The starting design is a nanobody (VHH) that sits against a largely helical patch of YfnB, a putative HAD-hydrolase from Bacilli. All structures and effects on binding described here are computed predictions, not laboratory measurements.

Target sequence: MKRYRTLLFDVDDTILDFQAAEALALRLLFEDQNIPLTNDMKAQYKTINQGLWRAFEEGKMTRDEVVNTRFSALLKEYGYEADGALLEQKYRRFLEEGHQLIDGAFDLISNLQQQFDLYIVTNGVSHTQYKRLRDSGLFPFFKDIFVSEDTGFQKPMKEYFNYVFERIPQFSAEHTLIIGDSLTADIKGGQLAGLDTCWMNPDMKPNVPEIIPTYEIRKLEELYHILNIENTVSC

Starting design: QLQLVESGGGLVQAGGSMRLSCAASGSISGKMMGWHRQAPGKQRELVAAIIYDLPYYDDSVKGRFTISRDNTKNTVYLQMNSLKVEDTAVYYCARQFGWNGDADYWGQGTQVTVSS

Computed backbone of the complex, before any changes:
Amino acid sequence: MKRYRTLLFDVDDTILDFQAAEALALRLLFEDQNIPLTNDMKAQYKTINQGLWRAFEEGKMTRDEVVNTRFSALLKEYGYEADGALLEQKYRRFLEEGHQLIDGAFDLISNLQQQFDLYIVTNGVSHTQYKRLRDSGLFPFFKDIFVSEDTGFQKPMKEYFNYVFERIPQFSAEHTLIIGDSLTADIKGGQLAGLDTCWMNPDMKPNVPEIIPTYEIRKLEELYHILNIENTVSC
Amino acid sequence: QLQLVESGGGLVQAGGSMRLSCAASGSISGKMMGWHRQAPGKQRELVAAIIYDLPYYDDSVKGRFTISRDNTKNTVYLQMNSLKVEDTAVYYCARQFGWNGDADYWGQGTQVTVSS
């Protein structure tokens, strides 16, 4: 009997290249607004966006507050008055077109679905995640897709994972592995929910002592060793 | 309890077209809806699914079938064009949990027969 039967995959920067999608969407948004997008603005956006999503994870902000605040907050620092909700609407349309895959993701997921029950666990906007998964070709490999917007909760909240577990037939925590890039959402959330955890850490970010993953990988292909299966993609 | 009722099936010649409808007794907004089919002696298979305005198709029907929905009428449609004899099956509407996941509600089915 295999140790794991159920795999929970995060989407962004785990199987889809969110950094690439975000970079293009930001460039297109700023071109649409006739505002030069400088490297300083890119760095400041990253800081603001990460901080707002962290507040969302902690239950201190709603998803709508995050997405409708980040662009007005950014642009105010550079002397622009902007309608944050309007900018979010435009940004969302650009972002939804971004479906670049993390290297090896398609081959991995297509091989894994033959032996494992695959599910998506993701924080974000439901329509965006479904569209990007569809356009990437990954959608049909997953038995269900659990986007925080559809559940009323979010990673790392235990309520989010309870919602997920209730909807997985014959769920068994000891036979489930969560794979994701976020220590605070995926690894902490998985640990609190009683799951083994696999941290996708290609940039070799430093450990946090309170959040210790069961496994740490730099490339998706390393999952074959953890799952004790053959990599059959070599044609 | 959600009820799903299919209509629009029948006999059609190969190369012809047919439109199936699935009327739901309650709201389907925000739910994944799908069309499945079961040919005699075969397993039921997914044909097409839709979430929001995002359709998905099995490769065997891509380019020939179109799934759509009207949330104000709580209805899902399957437009089937360039029909082949191998499309002969009972077609079922479902509310489902994902592409490969289980469905929590099924319709009674409608027969589609494609004659050569």

Residues are numbered sequentially along each chain, without an antibody numbering scheme. In the binder's CDR2 loop, Ile51 rests on target Tyr130, Tyr52 and Asp53 hydrogen-bond to target Ser126 and His127 respectively, and Leu54 lies along the target helix. Met32 in CDR1 and Trp99 in CDR3 meet target Phe139, while binder Asn100 reaches target Pro140.

Round 1 tests G101E in CDR3, where the glycine only grazes target Lys143. The predicted effect is strongly negative, and Gly101 stays. The variant cannot be placed reliably on the target. Glutamate could in principle pair with the lysine, but the loop may need glycine's small size or backbone freedom.

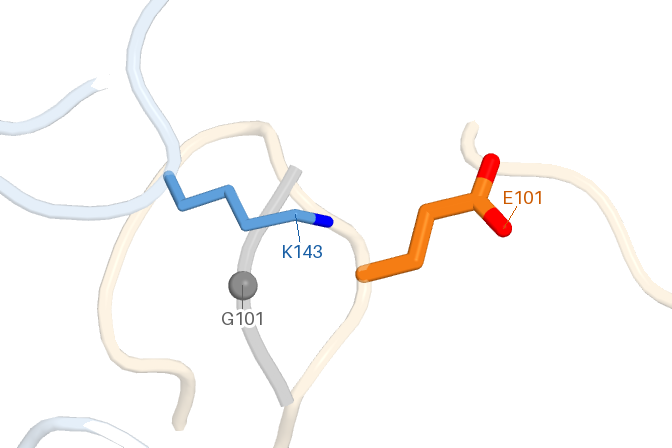
G101E overlaid on the earlier pose near target Lys143, with the old side chain gray, the new one orange and target residues blue. Dashes in these pictures mark polar contacts in a single prediction; the description keeps to bonds found in a majority of the models.

Round 2 makes I51K, replacing the isoleucine that rests on target Tyr130. The variant scores below the working design and is dropped. Lys51 still touches Tyr130 and forms a salt bridge with target Asp150, but the binder shifts. New contacts form elsewhere, while binder Asp53 and Leu54 lose target His127 and binder Met32 loses target Phe139. The rearrangement probably costs more than the charge pair returns.

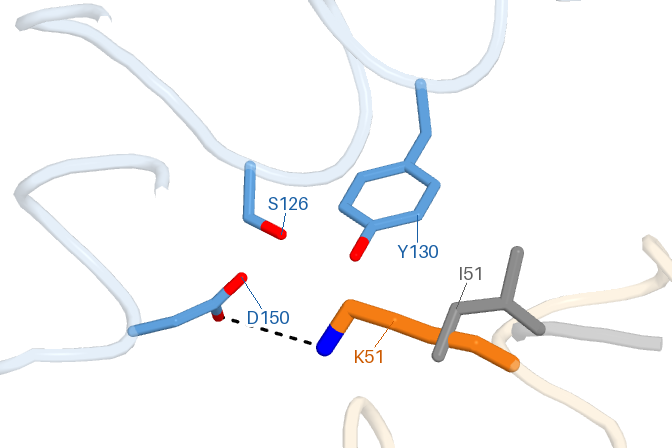
I51K with target Ser126, Tyr130 and Asp150.

In round 3, W99M replaces the tryptophan lying against target Phe139 and Pro140. Predicted binding is essentially unchanged, and the working design keeps Trp99. Methionine covers the same residues, which suggests that the indole ring offers little here that a flexible nonpolar chain cannot.

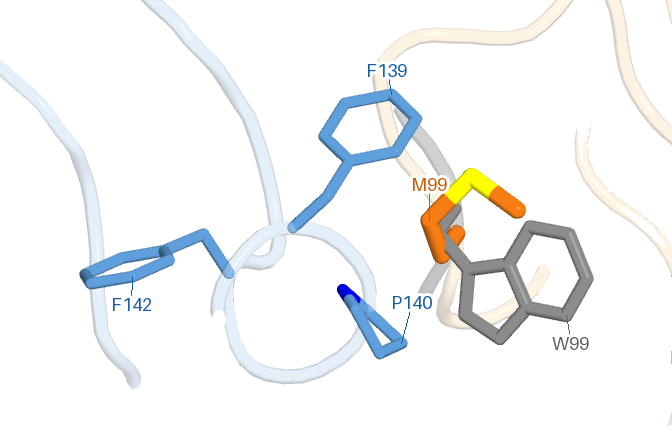
W99M beside target Phe139, Pro140 and Phe142.

Round 4 tries N100R, where the asparagine hydrogen-bonds to the backbone of target Pro140. The substitution is expected to enhance affinity and joins the working design. Arg100 hydrogen-bonds to target Gln113 and lies against target Pro140 and Phe141. Its longer reach appears to outweigh the drawback of a positive charge close to target Lys143.

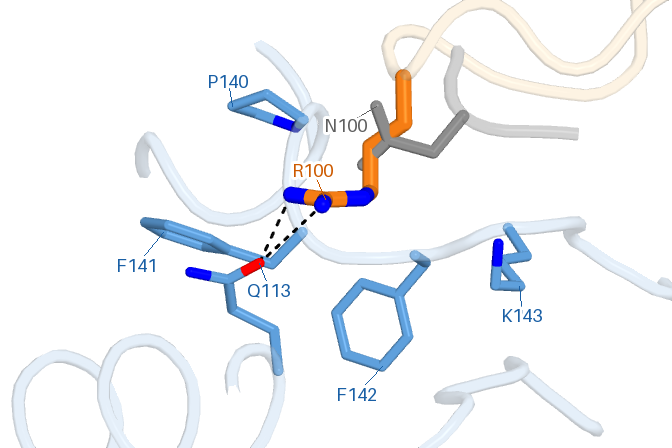
N100R with target Gln113, Pro140, Phe141, Phe142 and Lys143.

Round 5 introduces L54R at the leucine nestled among target His127, Tyr130, Lys131 and Arg134. Predicted binding is sharply reduced, so Leu54 is retained. No dependable binding arrangement emerges. A likely reason is that arginine replaces a compact nonpolar contact with a positive charge beside the target's own lysine and arginine.

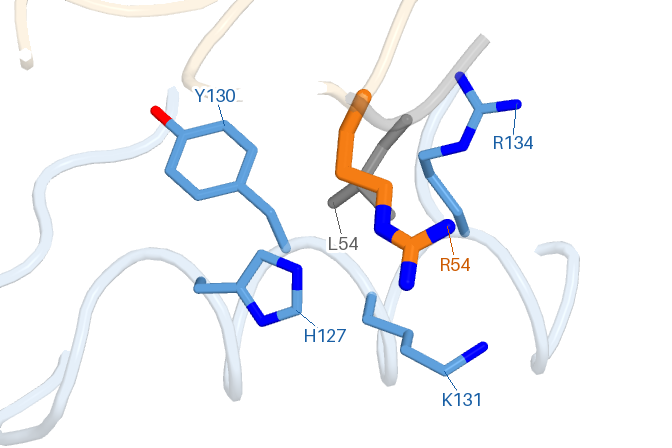
L54R among target His127, Tyr130, Lys131 and Arg134.

Round 6 tests Y52R. In the working design, this tyrosine hydrogen-bonds to target Ser126 and Asp150 and leans on target Ser126, His127 and Tyr130. The substitution is predicted to destabilize the complex severely and is set aside. The binder's placement becomes uncertain, so no new contacts can be described. Arginine can donate hydrogen bonds, but probably cannot reproduce the fit of a rigid ring tipped with a hydroxyl.

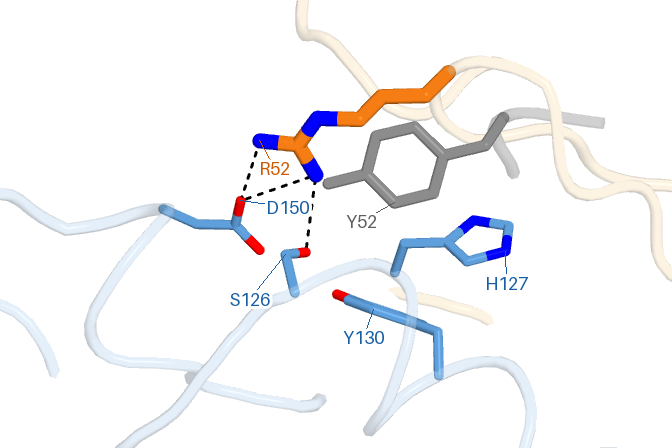
Y52R with target Ser126, His127, Tyr130 and Asp150.

Round 7 makes W99G, removing the side chain that covers target Phe139 and Pro140. The predicted effect is strongly positive, and Gly99 is carried forward alongside Arg100. Both now form backbone-to-backbone hydrogen bonds with target Phe142, and Arg100 also settles against target Phe142 and Lys143, with its charge no longer close to the lysine's. Glycine probably lets the loop approach and pair with the target's main chain. That would also explain why methionine, still bulky, makes little difference.

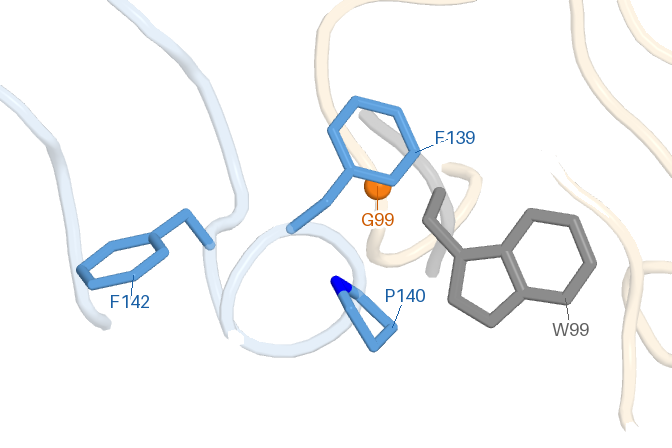
W99G beside target Phe139, Pro140 and Phe142.

In round 8, G98Y alters a glycine whose backbone hydrogen-bonds to that of target Lys143. The variant scores far below the working design, which keeps Gly98. Tyr98 hydrogen-bonds to target Tyr130 and touches it along with target Phe139, Asp144 and Ile145. However, binder Arg100 loses contact with target Phe141 and Phe142, including the backbone bond. The added ring seems to gain its contacts by prying the neighboring stretch of loop away.

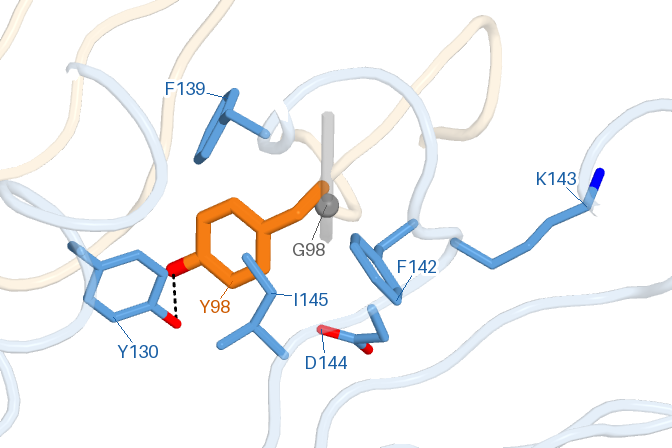
G98Y with target Tyr130, Phe139, Phe142, Lys143, Asp144 and Ile145.

Round 9 tries R100L, where the arginine runs along target Pro140 through Lys143 and pairs with the backbone of target Phe142. This is expected to reduce affinity greatly, and Arg100 stays. Leucine touches only target Phe139 and Pro140. Binder Gly98 switches its hydrogen bonding from target Lys143 to Tyr130 and Asp144, binder Gly99 lets go of target Phe142, and binder Phe97 leaves target Asp144. Arginine may therefore hold the whole loop in register.

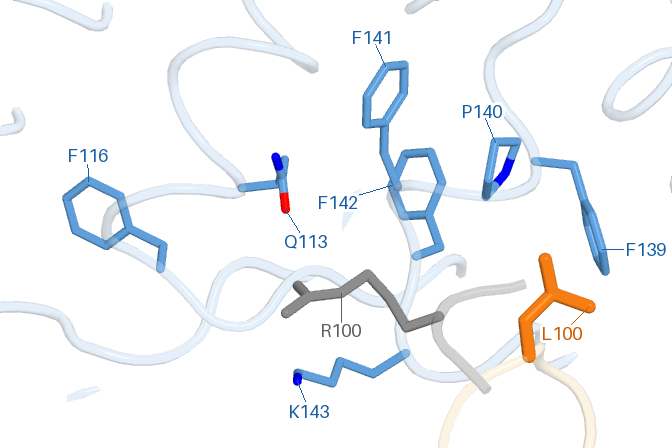
R100L with target Gln113, Phe116 and Phe139 through Lys143.

Round 10 introduces Y52N at the tyrosine that now hydrogen-bonds to target Ser126 and rests against it and His127. Predicted binding is much reduced, and the substitution is not kept. Asn52 finds no consistent partner, binder Asp53 loses its bond to target His127, and binder Arg100 slips off target Pro140. Binder Tyr56 and Asp102 gain contacts with target Arg134 and Lys143 respectively, apparently without compensating. Asparagine is probably too short to stand in for the ring.

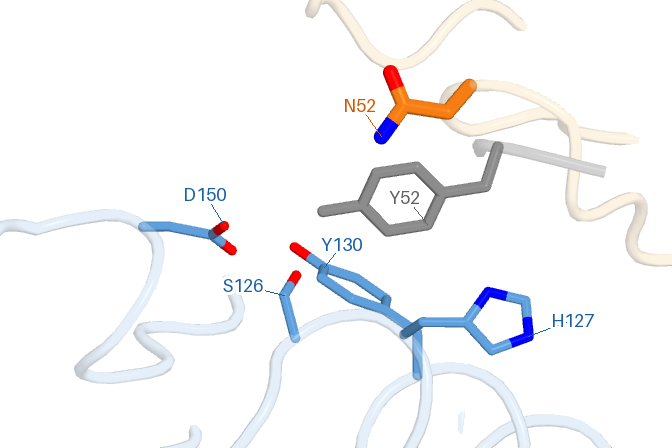
Y52N near target Ser126, His127, Tyr130 and Asp150.

Round 11 makes Y56L in CDR2, where the tyrosine lies over target Phe139 and Pro140. The predicted effect is large and negative, leaving Tyr56 in place. Leucine keeps only the Phe139 contact, and binder Arg100 loses both its contact with target Pro140 and its backbone bond to target Phe142. The broad aromatic ring may help seat CDR3 as well as cover the nonpolar patch.

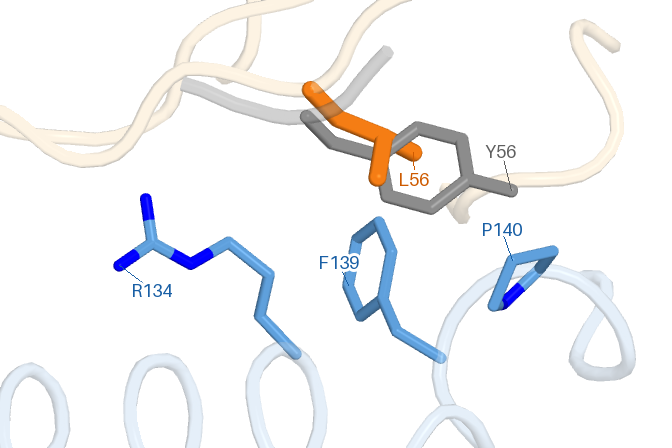
Y56L with target Arg134, Phe139 and Pro140.

In round 12, Y52L puts a nonpolar side chain in place of the tyrosine that meets target Ser126 and His127. The variant scores far below the working design and is discarded. Leu52 touches His127 but has no contact or hydrogen bond with Ser126, while binder Arg100 trades packing against target Pro140 for a backbone bond to it. Taken with the arginine and asparagine variants, this suggests that the site favors tyrosine's combination of shape and hydrogen bonding.

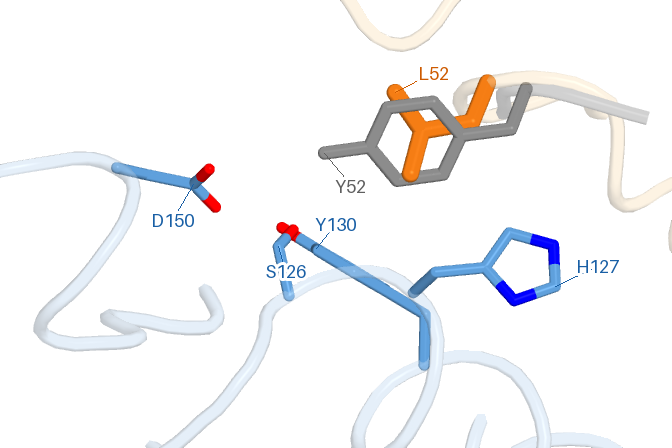
Y52L beside target Ser126, His127, Tyr130 and Asp150.

Round 13 tests L54Y at the leucine surrounded by target His127, Tyr130, Lys131 and Arg134. The substitution is predicted to destabilize the complex markedly, so Leu54 remains. The variant has no trustworthy bound position from which to read contacts. Since uncharged tyrosine fares poorly just as arginine does, size and shape probably matter here, and repulsion alone cannot be the explanation.

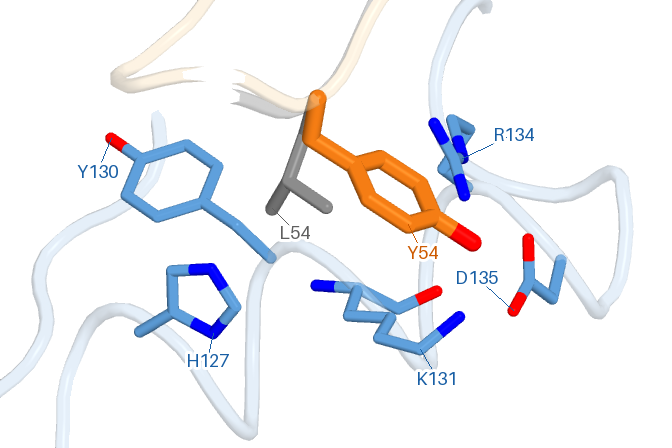
L54Y overlaid on the earlier pose, with target His127, Tyr130, Lys131, Arg134 and Asp135.

Round 14 tries M32L in CDR1, where the methionine touches target Tyr130 and Phe139. Predicted binding is improved, and Leu32 enters the working design. Leucine retains only the Phe139 contact, so the contacts do not explain the gain. Its less flexible side chain may simply be easier to hold in place.

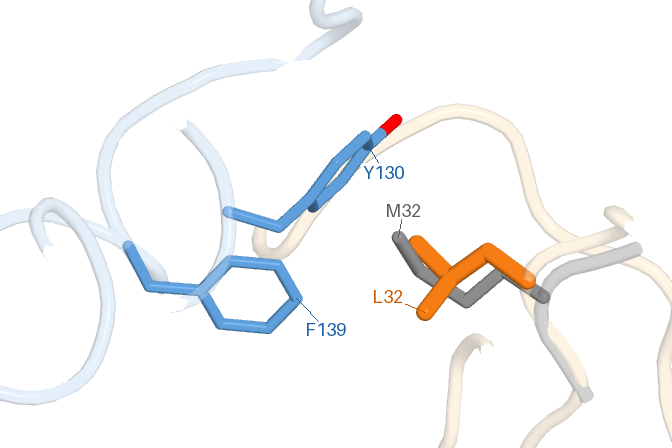
M32L with target Tyr130 and Phe139.

Round 15 makes R100V. Here the arginine lies along target Pro140 through Lys143, again near the lysine's charge, and shares backbone bonds with target Pro140 and Phe142. The substitution is expected to reduce affinity and is not adopted. Valine touches target Phe139 and Pro140, and binder residues 97 to 99 change or lose partners as they do with R100L. Unlike leucine, valine keeps the backbone bond to target Phe142, and binder Gly101 gains one to target Lys143, which may be why the penalty is milder.

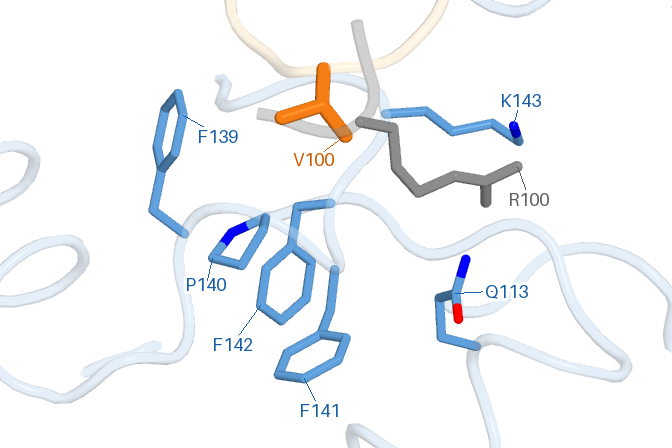
R100V with target Gln113 and Phe139 through Lys143.

The best design overall carries M32L, W99G and N100R. It scores far above the starting design, and its interface is predicted with confidence.

Final design: QLQLVESGGGLVQAGGSMRLSCAASGSISGKLMGWHRQAPGKQRELVAAIIYDLPYYDDSVKGRFTISRDNTKNTVYLQMNSLKVEDTAVYYCARQFGGRGDADYWGQGTQVTVSS

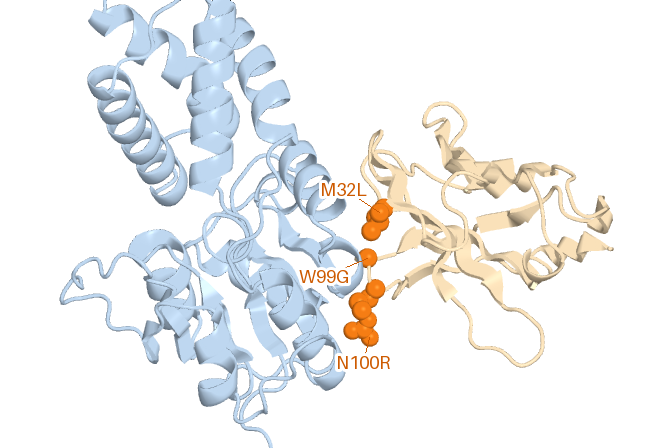
The final complex, with the target pale blue, the binder pale orange and the side chains that differ from the start as orange spheres.

The predictions favor a binder that fits CDR2 against the target helix from Ser126 to Arg134. On the binder, this calls for tyrosine at 52, offering a ring and a hydrogen bond, and a compact nonpolar leucine at 54. Isoleucine is preferred to lysine at 51. Binder Asp53 and the backbone of Pro55 add hydrogen bonds to target His127 and Arg134, though neither position is varied. Around target Phe139, the favored binder residues are leucine at 32 and an aromatic tyrosine at 56.

In CDR3, the predictions favor close backbone pairing with target Pro140, Phe142 and Lys143. Glycines at binder positions 98, 99 and 101 appear to allow that approach, while the long Arg100 side chain lies along the surface. On the flanks, binder Phe97 touches target Asp144 and binder Asp102 forms a salt bridge with target Lys143. The changes to avoid are bulk at the glycines, shorter nonpolar side chains at 100, larger or positively charged ones at 54, and loss of either tyrosine. A new salt bridge or extra packing is not expected to help if it displaces the contacts around it.